The target was a GrpB family protein. Its site combined a helical surface, including D110 to I115 and M147 to R166, with nearby strand residues D56 and R103. The binder, a 93-residue minibinder, met it with two helices and their connecting loop.

Target sequence: MDPKEDGVSLERDPVWDDRYSSVRDRVVDASDDRLCDVFHVGSTAIPGVPGKPVLDVMPVYTTGAGMRAAADGLTAGEFEREHDADDTVVALRREPDHVVAVRMHTVDADQWRPILLFREYLADHPDAREEYARVKREAAAEHPDDMEAYTDAKFDVVRSLTEAAREAGYEDRLPSFAEGDQ

Starting binder sequence: HEESDEEKESKEERLRRLRAEYKELQEEVPEINQEISDVALVLYELESGPNPKSPEHKKKYKKYMKIFQKLRKERDELREKLRDAYKKLKAAR

Folding the sequences together gives this model.
Amino acid sequence: MDPKEDGVSLERDPVWDDRYSSVRDRVVDASDDRLCDVFHVGSTAIPGVPGKPVLDVMPVYTTGAGMRAAADGLTAGEFEREHDADDTVVALRREPDHVVAVRMHTVDADQWRPILLFREYLADHPDAREEYARVKREAAAEHPDDMEAYTDAKFDVVRSLTEAAREAGYEDRLPSFAEGDQ
Amino acid sequence: HEESDEEKESKEERLRRLRAEYKELQEEVPEINQEISDVALVLYELESGPNPKSPEHKKKYKKYMKIFQKLRKERDELREKLRDAYKKLKAAR
């Protein structure tokens, strides 16, 4: 196996970009004017980061009613509701070789900004991507049968990297969505 | 006289104390937002699995969801303390 550090670029697999575009269009079609934006997040949105074959698509809505209307449209079709809370709905579509996860949030939810913050920081910082990938691999190898230990090891590096992202000013670069304004 | 000096020192000392208390509460905001952020990402990592949910996975998710909700409630309380501290500071000026 050739080392990644032989100058090979850590590029995203183009199939994930095509899959994202298709799912984004499906989400837009299920949504109305309460949709703020749709983001490609997770490991398939960041070059060279290992992860399970899950396409993470994250739409953000002005209201819970708009979010739930879109979720109803998705689950009337090929998606199944996995999680439903006041400010968050997760819908899954299972494919033979991957899963599509549509992670819907309202603007005032606490989940979507840290997810974007993390993505934006890793996209700009190859050393951070490598550290995150290394910690994930080491945690999986050292804790193959202990989900809590695996999660705790990843938690420390995620905390460190999001703190670094905030100190570097990345939170100010995230989108702002006004509530109820034309 | 002695009452006059104490009143000047007490007023300026009170303002300094109120400013310090307000600043201390302000410094807690990034800390609790960081904690909420960290737990939100743990929940995200738990939700990203392509598998049927095992009992162990469901238990872990429920644990972190409780932590997340508790932290959000604590942040609401901190915001109330901040509003109160600000009012006291404005009234003392």

All structures and effects were computed, and none was measured by experiment. Each trial edited the parent sequence, the best binder up to that point.

## Trial 1: E45Y

Binder E45, in helix 1, hydrogen-bonded to target Y132 and formed a salt bridge with K154. The short version for E45Y: likely no change in binding. Tyrosine kept the hydrogen bond and packed against target Y132 and V158, which may have offset the lost salt bridge. The edit was not kept.

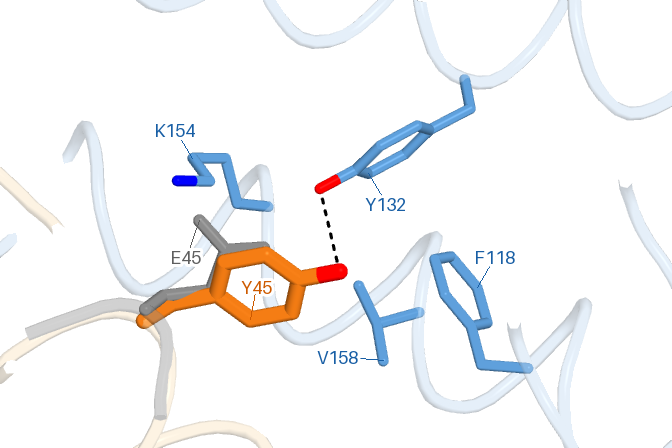
E45Y beside target Y132, K154 and V158, with the old side chain gray, the new one orange and target residues blue. Here and below, any dashes link polar atoms that lie close in one sampled model; only those that persist from model to model count as bonds in the text.

## Trial 2: I36Y

Binder I36, in helix 1, rested against target D110. In the I36Y variant, the predicted interaction with the target was greatly weakened. No reliable placement of the binder emerged, so contacts could not explain the loss, though the ring may have been too bulky. I36 stayed.

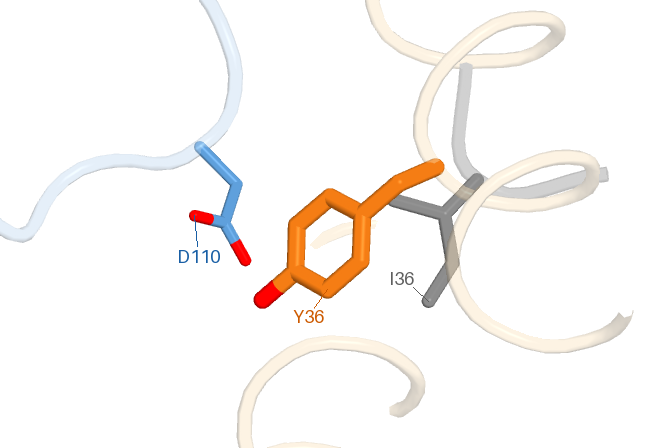
I36Y near target D110.

## Trial 3: K60V

Binder K60, in helix 2, packed against target E148 and T151 and hydrogen-bonded to the E148 backbone. K60V, when placed in the parent sequence, favorably shifted predicted binding. Valine gave up the hydrogen bond, kept the packing and added target M147. Elsewhere, binder L46 met target T151, and binder D38 paired with target R166. A compact nonpolar group probably suited this patch better than a flexible, charged one. K60V was carried forward.

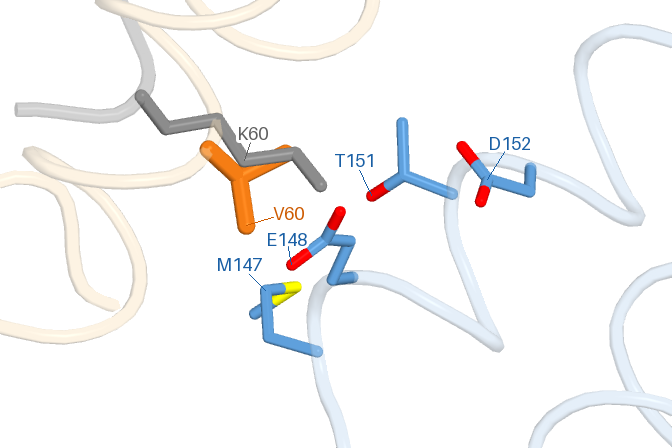
K60V with target M147, E148 and T151.

## Trial 4: A40L

Consider A40L, at a helix 1 alanine that touched target Q111. Relative to the parent sequence, predicted affinity was lowered. Leucine reached target D110 as well as Q111, while binder F68 lost its contact with D110. Leucine may have disturbed that neighbor while bringing a nonpolar group up to a charged one. The edit was dropped.

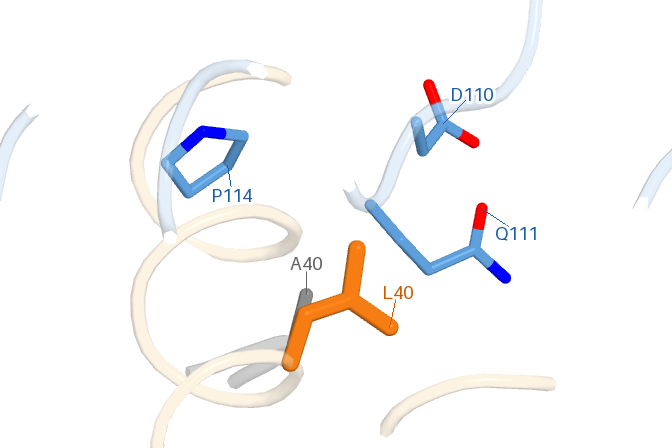
A40L with target D110 and Q111.

## Trial 5: L41F+K63Q+R75V

Binder L41, in helix 1, sat among target P114, I115, F118 and V158. In helix 2, K63 formed salt bridges with target E148 and D152, and R75 with target D110. If tested, L41F+K63Q+R75V would be expected to come out far behind the parent sequence. Phenylalanine kept leucine's partners, but Q63 only grazed E148 and V75 had no lasting contact. Lost charge pairing was a plausible cause, although crowding by the ring could not be excluded. None was kept.

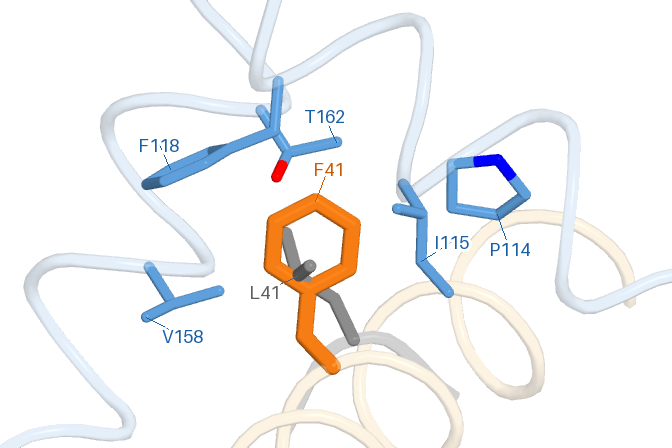
L41F among target P114, I115, F118 and V158.

## Trial 6: V42P+L46Q+R72H

In helix 1, binder V42 touched target F155 and L46 touched target T151. In helix 2, R72 formed salt bridges with target D87 and D110. The short version for V42P+L46Q+R72H: likely much worse binding. The complex could not be modelled with confidence. Proline disrupts helices, glutamine is more polar than leucine, and histidine is shorter than arginine and mostly uncharged, so any of them could have contributed. All were discarded.

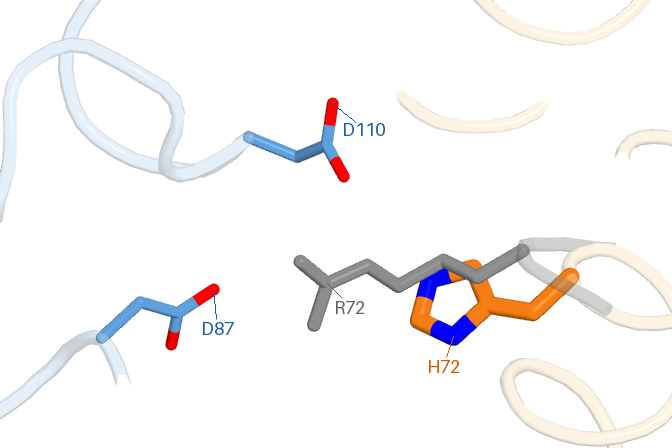
R72H with target D87 and D110, the variant overlaid on the parent's pose.

## Trial 7: E56D

Binder E56, in helix 2, only brushed target D145 and M147. In the E56D variant, the predicted interaction was preserved. Aspartate brushed the same residues, suggesting that side-chain length mattered little at this edge. The parent sequence stood.

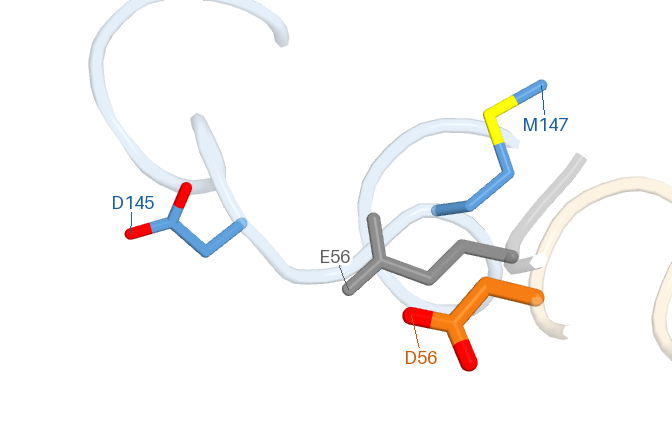
E56D near target D145 and M147.

## Trial 8: R75K

Binder R75 paired with target D110. R75K, when placed in the parent sequence, unfavorably shifted predicted binding. Lysine still made the salt bridge, but contacts moved elsewhere: binder Q34 gained hydrogen bonds to target T162 and R166, and binder D38 lost its salt bridge to R166. Arginine's longer reach and broader charged group may have held the binder in a better position. R75 was retained.

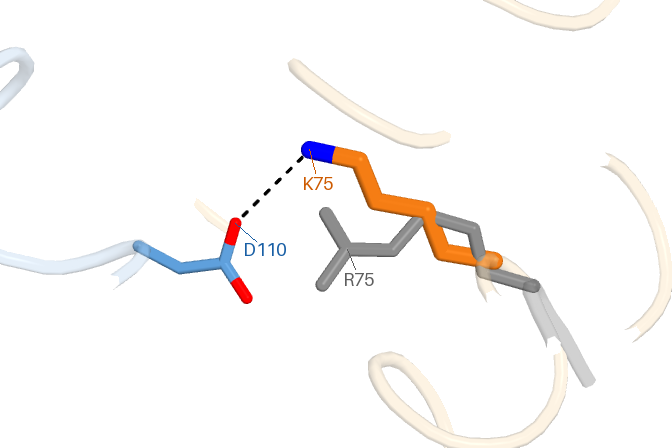
R75K with target D110.

## Trial 9: S37G+V42I+K88R

Consider S37G+V42I+K88R. In helix 1, binder S37 packed against target P114 and V42 against target F155, while K88 in helix 2 had no stable partner. Relative to the parent sequence, predicted affinity was raised. I42 spanned target T151, K154 and F155, G37 scarcely met P114, and R88 stayed off the interface. Isoleucine's extra carbon may have filled space along the target helix, but no trial separated the edits. All three were carried forward.

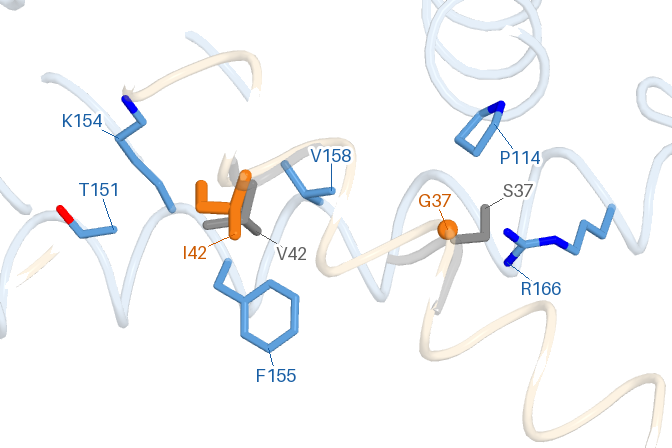
V42I and S37G with target P114, T151, K154 and F155.

## Trial 10: Q34N+A40Y+Y86W

In helix 1, binder Q34 lay against target R166 and A40 against target Q111, while Y86 in helix 2 made no consistent contact. If tested, Q34N+A40Y+Y86W would be expected to come out level with the parent sequence. N34 kept R166, Y40 added target I115, and W86 gained nothing. Binder I42 lost target T151, perhaps cancelling the new packing. In this background, bulk at position 40 appeared tolerable, so size alone was an unlikely explanation for A40L. The edits were not adopted.

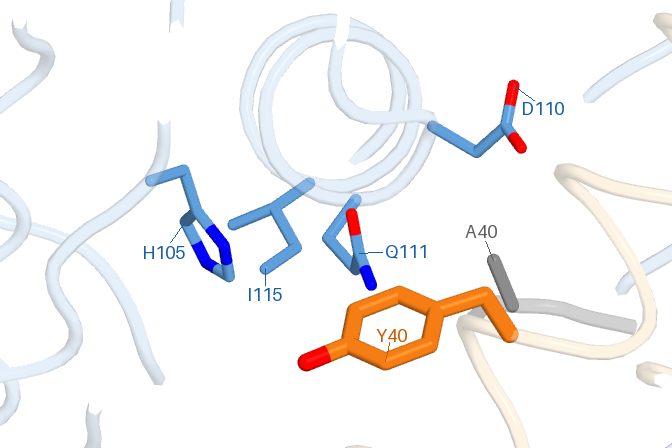
A40Y with target Q111 and I115.

## Trial 11: S48M

Binder S48, in the loop, hydrogen-bonded through its backbone to target K52. The short version for S48M: likely no change in binding. That bond disappeared, and methionine merely skimmed target D56 and R103, charged residues that probably offered it little. S48 stayed.

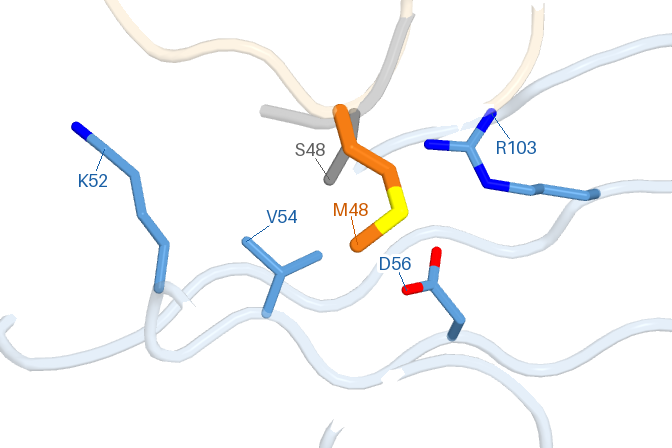
S48M near target K52, D56 and R103.

## Trial 12: A40G

Binder A40 still packed against target Q111. In the A40G variant, the predicted interaction was preserved. Glycine hydrogen-bonded to Q111 through its backbone, and binder I42 traded target T151 for V158. The alanine methyl thus seemed dispensable, but the edit was not kept.

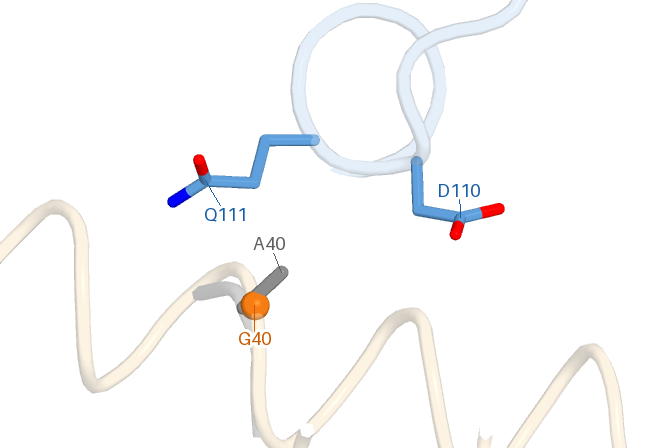
A40G with target D110 and Q111.

## Trial 13: V39Y+E45G+P50Q

Binder V39, in helix 1, touched target F155, E45 bonded to target Y132 and K154, and loop residue P50 had no regular partner. V39Y+E45G+P50Q, when placed in the parent sequence, left predicted binding where it was. Y39 stayed on F155, while G45 lost the glutamate's bonds. Q50 hydrogen-bonded through backbone to target R94 and packed against V99, and binder N51 bonded to target E5. The loop may have compensated, or E45 may have contributed little. None was adopted.

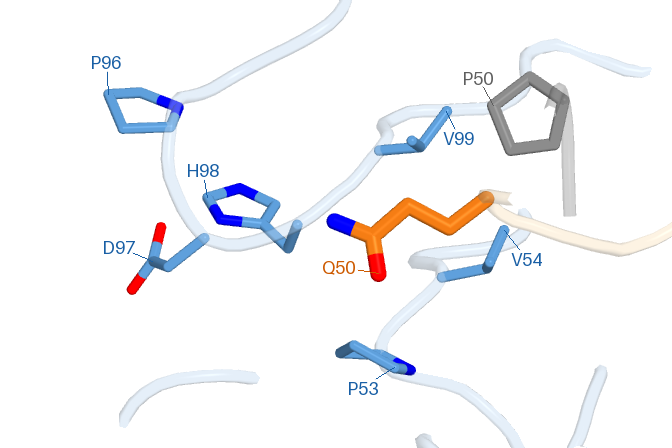
P50Q near target P96, H98 and V99, the earlier binder overlaid on the new pose.

## Trial 14: Q34Y+S48N+K58I

Consider Q34Y+S48N+K58I. Binder Q34 rested on target R166, the S48 backbone bonded to target K52, and K58 in helix 2 had no persistent contact. Relative to the parent sequence, predicted affinity was neither raised nor lowered. Y34 remained on R166, N48 hydrogen-bonded to target R103 instead of K52, and I58 found no partner. These looked like even exchanges, and the parent sequence stood.

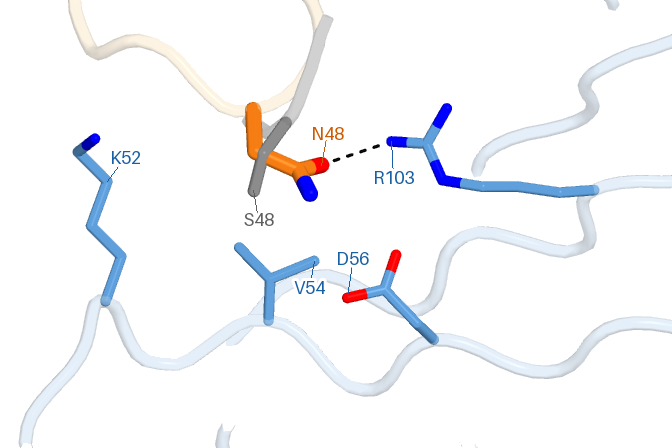
S48N with target K52 and R103.

## Trial 15: E56D

In the current parent sequence, binder E56 packed against target M147 and hydrogen-bonded to its backbone, but lay near the like charge of target D146. If tested here, E56D would be expected to come out level with the parent sequence. Aspartate made only glancing contact with M147, so reduced repulsion may have balanced the lost contacts. E56 was retained.

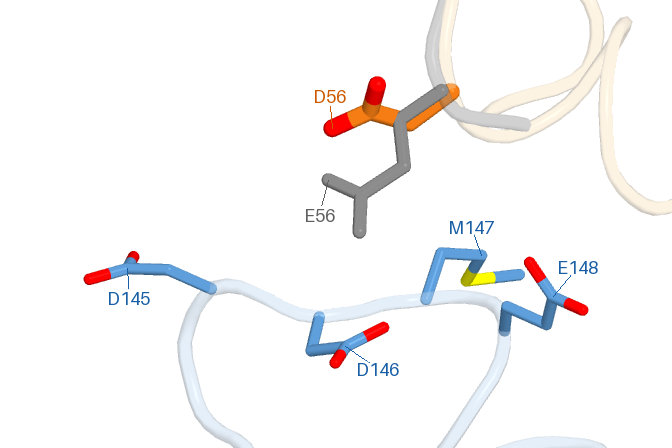
E56D near target D146 and M147.

## The best design and the target's preferences

The best design was the trial 9 sequence, carrying S37G+V42I+K60V+K88R. It was predicted to bind far better than the starting binder, with a confidently modelled interface.

Final binder sequence: HEESDEEKESKEERLRRLRAEYKELQEEVPEINQEIGDVALILYELESGPNPKSPEHKKVYKKYMKIFQKLRKERDELREKLRDAYKRLKAAR

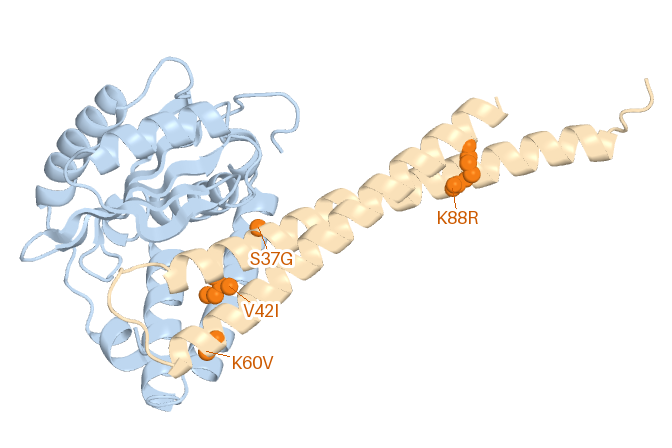
The whole final complex, with the target pale blue, the binder pale orange and side chains that differ from the start as orange spheres.

The predictions favored a nonpolar center of aliphatic side chains. Binder L41 sat among target P114, I115, F118 and V158, I42 lay along target T151, K154 and F155, and V60 covered target M147, E148 and T151. Valine at 60 was the only gain isolated to one edit. Binder Y44 and Y64 combined ring packing with hydrogen bonds to target D56 and D152, respectively, but were never varied.

Around that center, the models favored complementary charges: binder R72 at target D87 and D110, R75 at D110, and K63 at E148 and D152. At 75, arginine was preferred even to lysine. Binder D38 and E47, also unvaried, paired with target R166 and R103. Binder positions 34, 45, 48 and 56 accepted the substitutions tried, with no predicted gain.

The predictions argued against tyrosine at binder position 36, leucine at 40 and lysine at 75. They also disfavored the combinations that removed positive charge from helix 2 while putting phenylalanine at 41, or proline at 42 and glutamine at 46, although the blame within each remained unresolved.